# Side chains at the interface between a minibinder and a Rieske protein

The target is a Rieske 2Fe-2S domain-containing protein from Actinomycetes.

Target sequence: MRPVDVGSVEDFPDRAMTVVEVDGTEVGVCRWGSEFFAMRNRCPHQGGPVCSGFLQARLAGRCTAEGVEMEATPGEPVILCAWHRWEFSVRTGESAWDPRYKVRTYPVDVDGGRVLVRVGRGGRDG

Starting binder sequence: MKRLIRQLERLIRKLNLDSLEMDVRREPNGKYRAKITLTFPDGRMQSFYMPVPPDVDAEDGQEVTLRNVGGRISTEIRQAR

Here is the predicted structure of the unmutated complex.
């Protein structure tokens, strides 16, 4: 599939999800440190705009004698859909809560300071 | 369950949350896992997963909502299934 130039790396704030249109499809482009990810702006549960939700590092909690403690995995972004609070890995699209649901992800390349997204997976053997 | 709820109330106060929701699910190994969703006063949300301590009386499908209204915390426990 031909990659689509969606902008310069400077158009994408770090630790943010930016929604762009790629060949008629809304795609969330996530810059997370030195990595770029792309996912379809459609929650598999009921079709909500998952990429307009809340982006965070994956958090894990522990109940201790002193209370609930939280620890982040800084390299693992997750997006929390605001409609039903389902969370999905930005890297894989997978839901840790319900493995039946996955957000479609797309390959992203950075070339010469440009961000290139490939959305035509259906036309390519994978 | 009351001990876990008191710890979640402390978390609400520590982080100055607007509300907290806990969804409980039984895993295939028979242990319980909670998804905790935090809502901040400005409307931002965060979530995390936490094992439910084994001494807590949990049921699959339990939903717990804690709301912080002016420093008073109300608690609602429901069964979603």

All structures and binding effects described here are computed predictions, not measurements.

## The second and third strands

The first design makes two replacements in the binder, Y32L and M50L. Tyr32, on strand 2, has no lasting contact with the target, while Met50, on strand 3, lies against the target's Gly61, Arg62, Cys63 and Val68. By the score, the result is level with the starting binder, which remains the working design. Leu32 also stays clear of the target, and Leu50 covers the same patch as methionine, probably because the two are similar in size and both nonpolar.

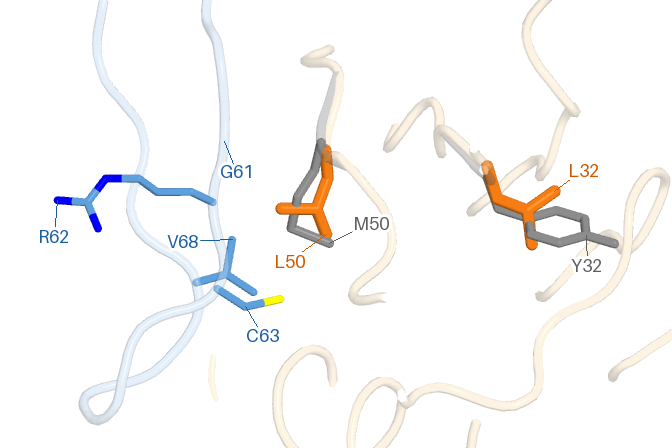
M50L and Y32L are shown with the target's Gly61, Arg62, Cys63 and Val68, with old side chains gray, new ones orange and target residues blue. The close-ups each come from a single predicted structure, whose polar contacts are dashed; some don't hold up in repeat predictions, and the text doesn't count them.

Next come T37Y and S47H. Thr37, on strand 2, rests on the target's Arg85. Ser47, on strand 3, touches the target's Leu80 and hydrogen-bonds through its backbone to Gln56. This design is inferior by the score and is dropped. Tyr37 still meets Arg85, while His47 keeps the serine's contacts, leans on Gln56 and Glu87, and hydrogen-bonds to the latter. The added contacts do not explain the loss, though two rings on neighboring strands may be awkward to fit.

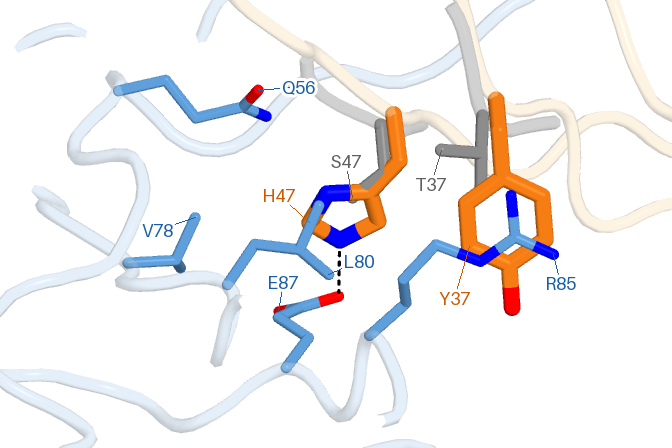
S47H and T37Y appear with the target's Gln56, Leu80, Arg85 and Glu87.

Another design pairs S47I, at the same serine beside the target's Leu80, with L38W, where the binder's leucine only grazes the target's Met70. The score is essentially unchanged, and neither is kept. Trp38 settles against Met70, and Ile47 reaches the target's Glu87 as well as Leu80. Elsewhere, the binder's Gln46 leaves the target's Leu59, and its Tyr49 trades a hydrogen bond to Trp97 for one to Leu59. Gains and losses may cancel.

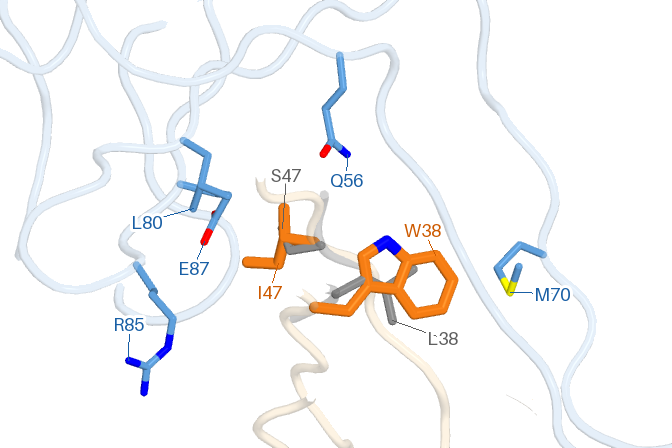
S47I and L38W are drawn with the target's Gln56, Met70, Leu80, Arg85 and Glu87.

## The first helix and the third strand

L11F enlarges a residue of the binder's first helix that touches the target's Val68, and G43A adds a methyl group where strand 3 brushes the target's Phe54. The design ties with the working design and is set aside. Phe11 spans the target's Val68 and Met70, while Ala43 stays at the fringe. This nonpolar patch appears to have room for a ring without rewarding it.

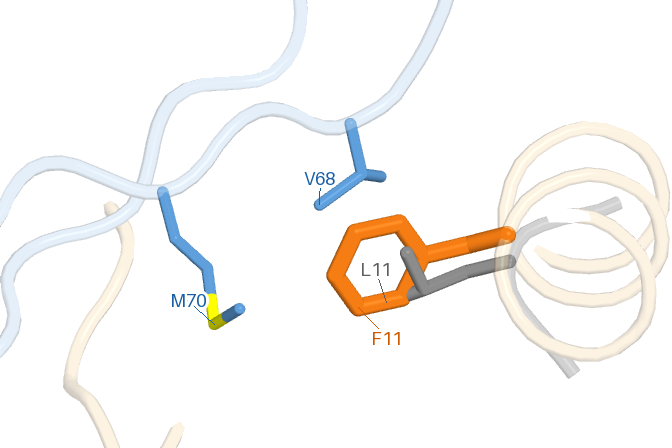
L11F is shown beside the target's Val68 and Met70.

R44E, made alone, reverses the charge of a strand 3 residue that scarcely reaches the target's Phe54. The score hardly moves, so Arg44 stays. Glu44 lies against the ring but forms no salt bridge, suggesting that the sign of the charge matters little here.

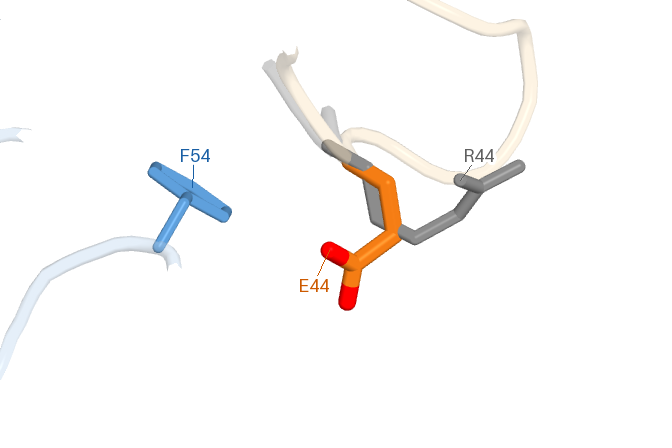
R44E appears next to the target's Phe54.

S47I returns, now with Q7A. The binder's Ser47 touches the target's Leu80, and Gln7, in the helix, contacts the target's Gly67 and hydrogen-bonds to the Thr64 backbone. The pair is superior by the score and enters the working design. Ala7 only skims the target, while Ile47 keeps the backbone bond to Gln56 and lies against Leu80 and Glu87. The binder also gains contacts from Leu4 to the target's Cys63 and from Asp23 to Arg85, the latter a salt bridge.

Isoleucine suits a strand and offers Leu80 more nonpolar surface, and alanine suits a helix. Since S47I brought no gain alongside L38W, however, it cannot take the credit alone.

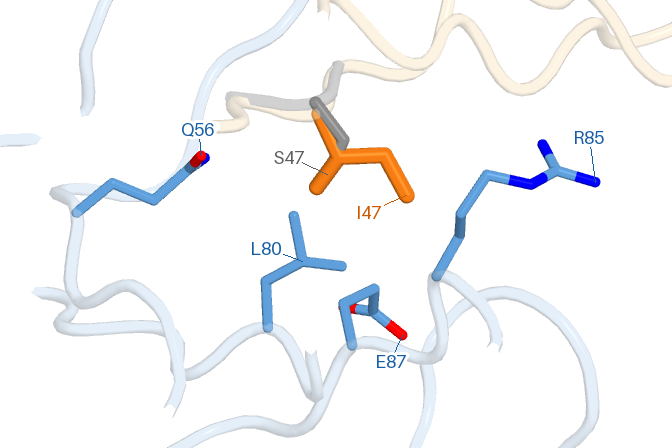
S47I is drawn with the target's Gln56, Leu80, Arg85 and Glu87.

The following design tries L4E and Q46L. Leu4, in the helix, now rests on the target's Cys63, and Gln46, on strand 3, lightly touches the target's Gln56, Leu59 and Leu80. The outcome is far inferior by the score, and both are discarded. The binder cannot be placed reliably, so there are no new contacts to read. A charge against the largely nonpolar cysteine could be costly, but Q46L may contribute too.

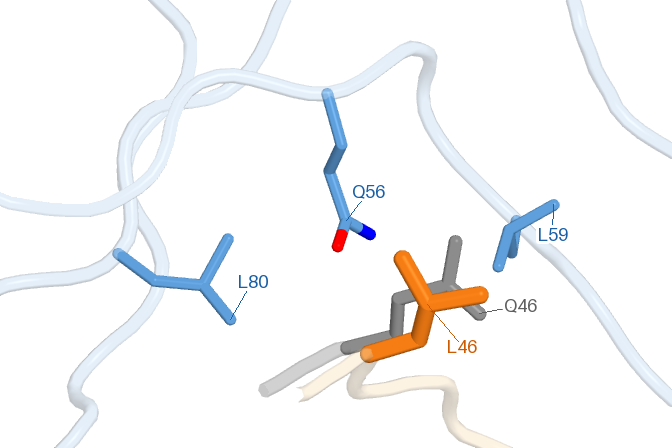
Q46L is shown with the target's Gln56, Leu59 and Leu80.

## Around the target's Trp97 and Arg85

R25L and M50V shorten two binder side chains. Arg25, on strand 1, lies on the target's Trp97 and hydrogen-bonds to its backbone, while Met50 touches the target's Gly61, Cys63 and Val68. By the score this design is greatly inferior, and it is abandoned. Leu25 loses hold of Trp97, and Val50 touches Arg62 but falls short of Val68. The binder's Glu21 and Asp23 also lose their salt bridges to the target's Arg85. Lost reach at either position could be responsible.

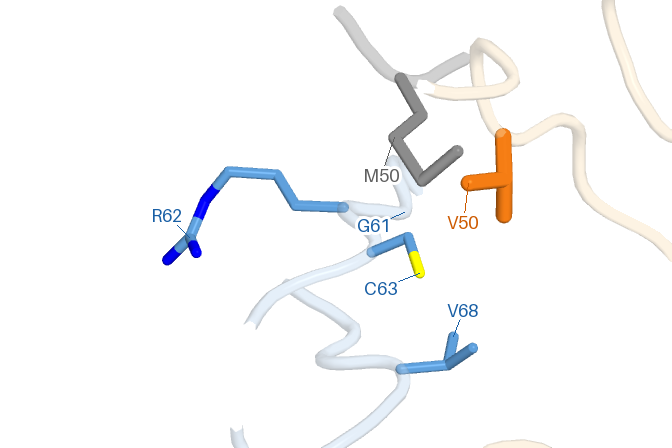
M50V appears with the target's Gly61, Arg62, Cys63 and Val68.

R25Q offers a polar replacement for that arginine on the target's Trp97. It comes with L15P, at a helix residue in faint contact with the target's Met70. The design proves inferior by the score and is not kept. Gln25 preserves both interactions with Trp97, but Pro15 makes no lasting contact, and the binder's Met50 slips off the target's Cys63. Proline may disturb the helix, or the arginine's positive charge may be missed beside the aromatic ring.

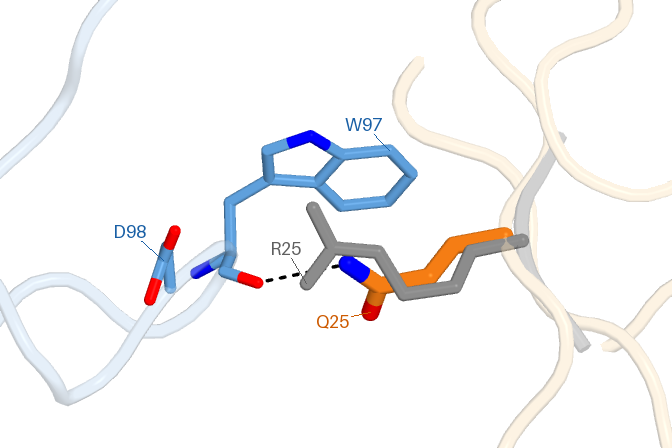
R25Q is drawn beside the target's Trp97 and Asp98.

T37V is tested on its own. In the working design, the binder's Thr37 both touches the target's Arg85 and hydrogen-bonds to it. The replacement is superior by the score and is carried forward. Val37 keeps the contact without the hydrogen bond, and the salt bridge from the binder's Asp23 disappears as well. Valine has threonine's shape with a methyl in place of the hydroxyl, so it may fit better against the arginine's hydrocarbon stem or steady the strand. Fewer polar contacts can evidently accompany better predicted binding.

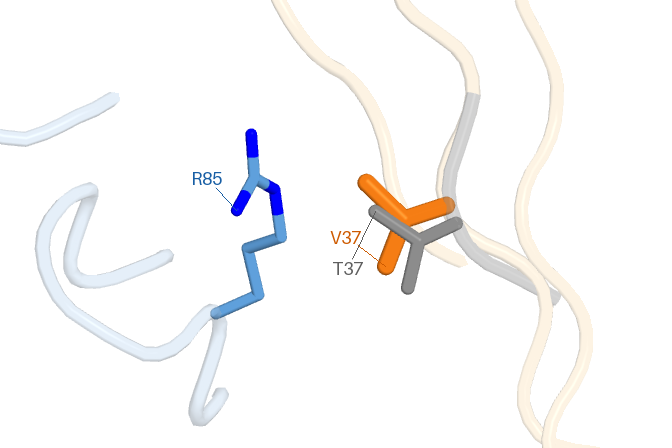
T37V is shown against the target's Arg85.

The next replacements are K14R and Y49L. Lys14, in the helix, has no persistent partner on the target. Tyr49, on strand 3, pairs its backbone with the target's Gly61, touches Glu87, Ala96 and Trp97, and hydrogen-bonds to Glu87. Superior by the score, this becomes the working design.

Arg14 hydrogen-bonds to the backbone of the target's Val68. Leu49 gives up Glu87 but keeps the backbone pairing and the contacts with Ala96 and Trp97. The binder's Arg3 and Arg33 gain hydrogen bonds to the target backbone at Thr64 and Trp97, respectively. A better anchored helix, a snugger fit for the smaller leucine, or both could explain the gain.

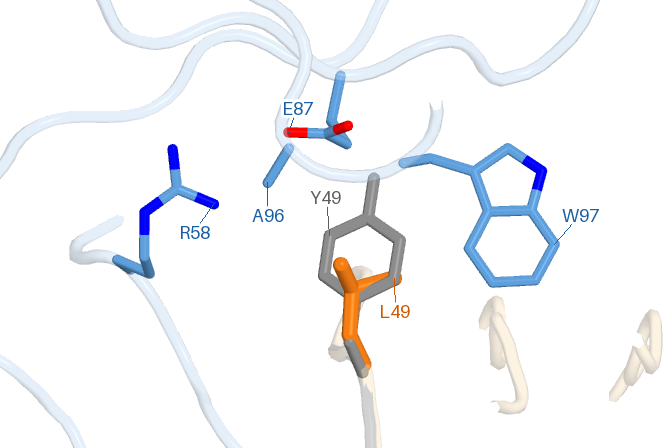
Y49L appears with the target's Arg58, Glu87, Ala96 and Trp97.

## The rim of the interface

R3Y changes the helix residue now bonded to the target's Thr64 backbone, and P53A changes a loop residue resting on the target's Cys63. The score finds this design inferior, and it goes no further. Neither new side chain holds on to the target, and the binder's Ala7 loses its contact with Gly67. The grip on this target loop probably loosens, and removing proline may also make the binder's own loop more flexible.

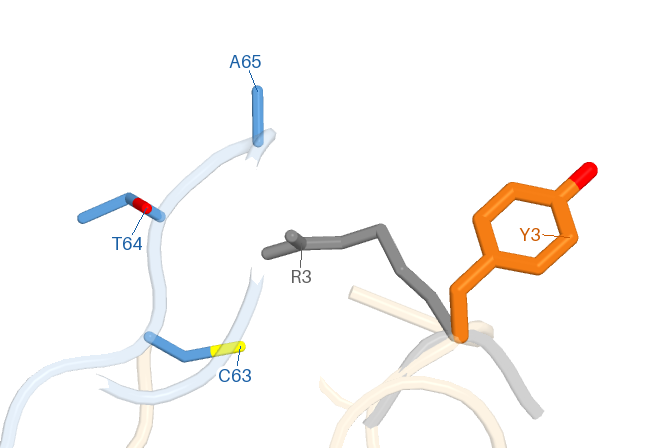
R3Y is drawn with the target's Cys63, Thr64 and Ala65.

Two replacements on strand 1 follow, E21Y and R25L. Glu21 forms a salt bridge with the target's Arg85, and Arg25 touches and hydrogen-bonds to the target's Trp97. The design is inferior by the score, so both original residues stay. Tyr21 lies against Arg85, and Leu25 this time reaches Trp97, but the salt bridge and hydrogen bond are gone. At these positions, surface contact alone seems a poor substitute, though the two effects cannot be separated.

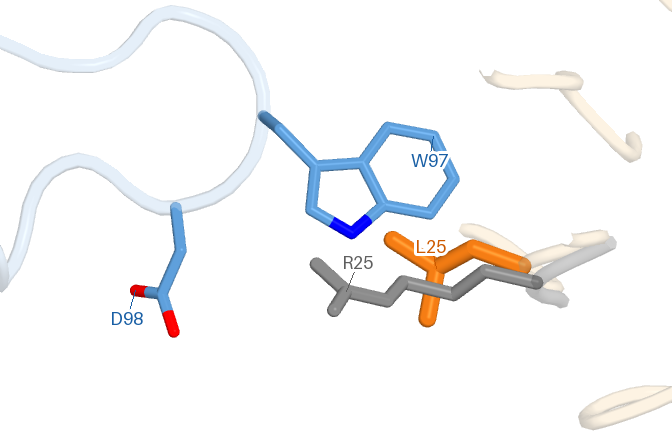
R25L is shown near the target's Trp97 and Asp98.

R3E revisits the arginine bonded to the target's Thr64, while I47L reshapes the side chain lying on the target's Leu80 and Glu87. The score shows no real difference, and the working design stands. Leu47 reproduces the isoleucine's contacts, Glu3 loses touch with the target, and the binder's Arg25 gains a salt bridge to Asp98. The bond from Arg3 thus looks dispensable, which casts some suspicion on P53A in the earlier loss.

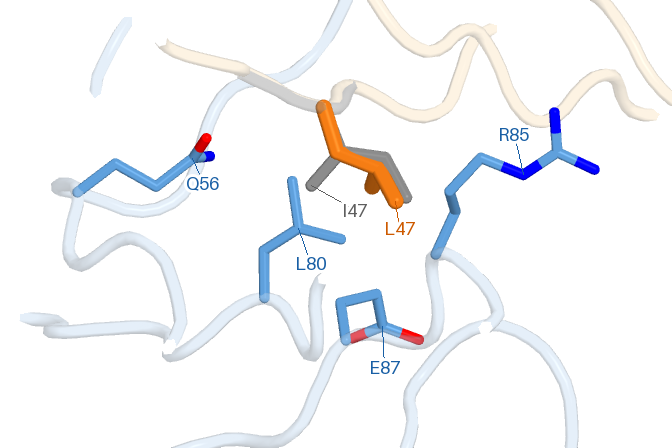
I47L appears with the target's Gln56, Leu80, Arg85 and Glu87.

## The central strand and its flanks

I47S and L49Y restore two starting residues of strand 3. Ile47 touches the target's Leu80 and Glu87, and Leu49 touches its Ala96 and Trp97. The reversal is far inferior by the score and is rejected. Both backbone links survive, Ser47 hydrogen-bonds to Glu87, and Tyr49 lies against it. However, the binder's Arg33 loses its bond to the Trp97 backbone, and its Arg44 leaves the target's Phe54. As a pair, the aliphatic side chains appear to suit this surface much better than the hydroxyl-bearing ones.

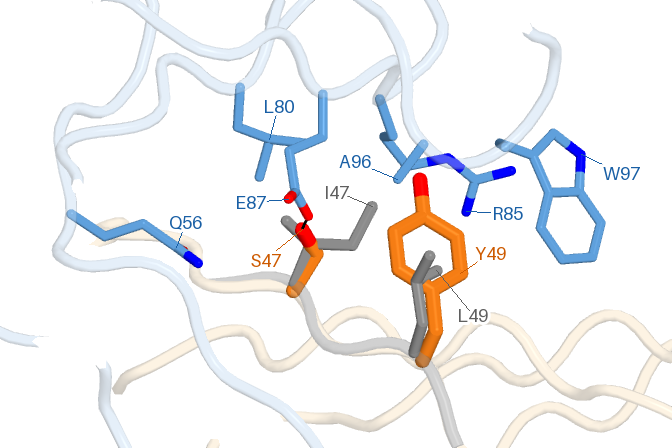
L49Y and I47S are drawn with the target's Gln56, Leu80, Arg85, Glu87, Ala96 and Trp97.

L11R puts a charge where the binder's leucine touches the target's Val68. Its partner, A34V, enlarges a strand 2 residue that just brushes the target's Trp97. This design is markedly inferior by the score and is left behind. Arg11 touches the target's Met70 and hydrogen-bonds to the Val68 backbone, while the binder's Arg14 loses its own bond there. Val34 remains marginal. Since phenylalanine was tolerated at position 11, charge is a likelier problem than size, although Val34 could also crowd the binder's fold.

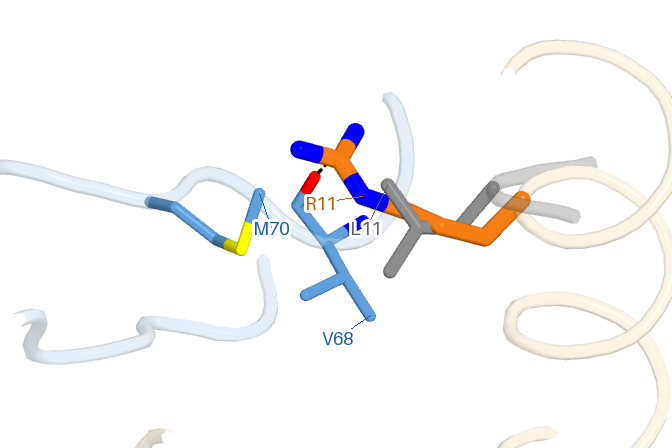
L11R is shown beside the target's Val68 and Met70.

M50N and P53Y both alter binder residues touching the target's Cys63, with Met50 also covering Gly61, Arg62 and Val68. By the score the result is inferior by a wide margin, and neither is adopted. No dependable placement of the binder emerges. A short, polar asparagine may be ill suited to a patch that accepts methionine and leucine, and tyrosine could clash where the compact proline sat.

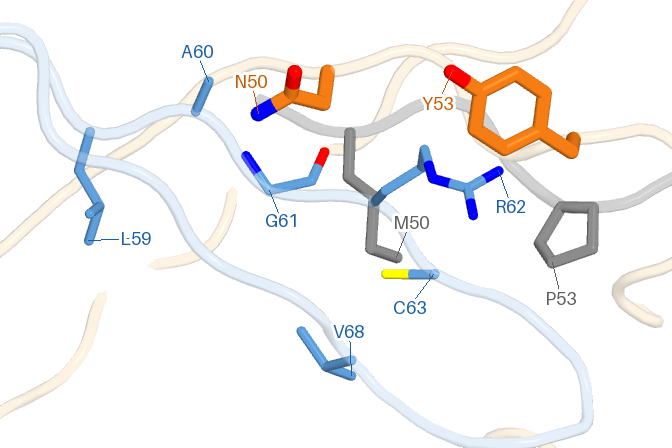
M50N and P53Y appear with the target's stretch from Leu59 to Cys63 and its Val68.

L4M changes the helix residue resting on the target's Cys63, and R25Y places a ring where arginine meets the target's Trp97. The design is far inferior by the score and is not retained. Met4 still touches Cys63, but Tyr25 fails to engage the target. The binder's Arg33 also stops lying against Trp97, and its Lys35 loses a hydrogen bond to the Arg85 backbone. This pattern points toward R25Y without isolating it.

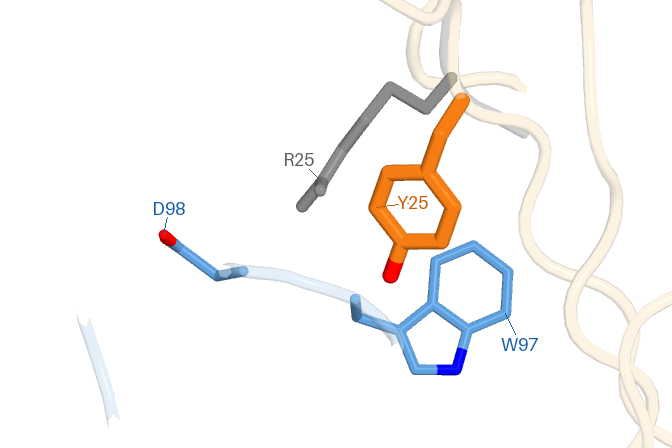
R25Y is drawn near the target's Trp97 and Asp98.

## The interface as a whole

The best design overall carries Q7A, K14R, T37V, S47I and Y49L. It is far superior to the starting binder by the score, and its interface is predicted with confidence.

Final binder sequence: MKRLIRALERLIRRLNLDSLEMDVRREPNGKYRAKIVLTFPDGRMQIFLMPVPPDVDAEDGQEVTLRNVGGRISTEIRQAR

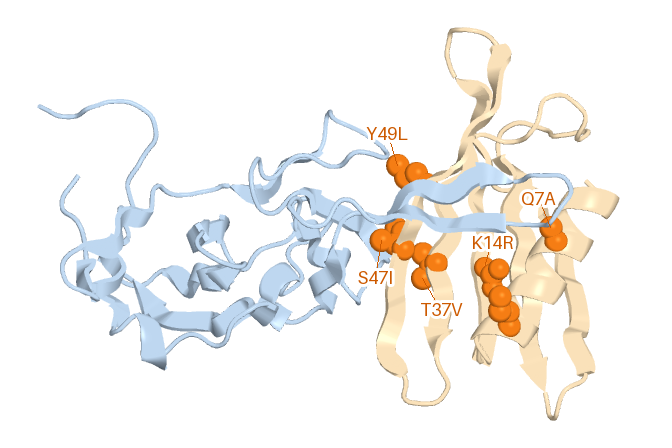
The final complex shows the target in pale blue and the binder in pale orange, with side chains that differ from the start as orange spheres.

The predictions favor a binder whose third strand runs along the target, with backbone hydrogen bonds from position 47 to Gln56 and from position 49 to Gly61. On that strand they favor isoleucine or leucine at 47, leucine at 49, and methionine or leucine at 50. The binder's Met45 and Phe48, never varied, add nonpolar cover around the target's Phe54 and Leu59, respectively.

Along the helix, the favored pattern is nonpolar residues at 4 and 11, facing the target's Cys63 and Val68, with alanine at 7 and arginine at 14. Pro53 also covers Cys63. On the other flank, valine at 37 and glutamate at 21 meet the target's Arg85, while Arg25, Arg33 and Lys35 gather around its Trp97. Of all these preferences, only valine over threonine at 37 rests on a replacement made alone.

Binder positions 3, 32 and 44 appear tolerant. The predictions argue against charges at 4 or 11, short or polar side chains at 50, proline at 15, and replacing Arg25 or Pro53, although each was tested with a second change. They also discourage judging a design by its added hydrogen bonds, since on the central strands well-fitting aliphatic side chains tend to give better predicted binding.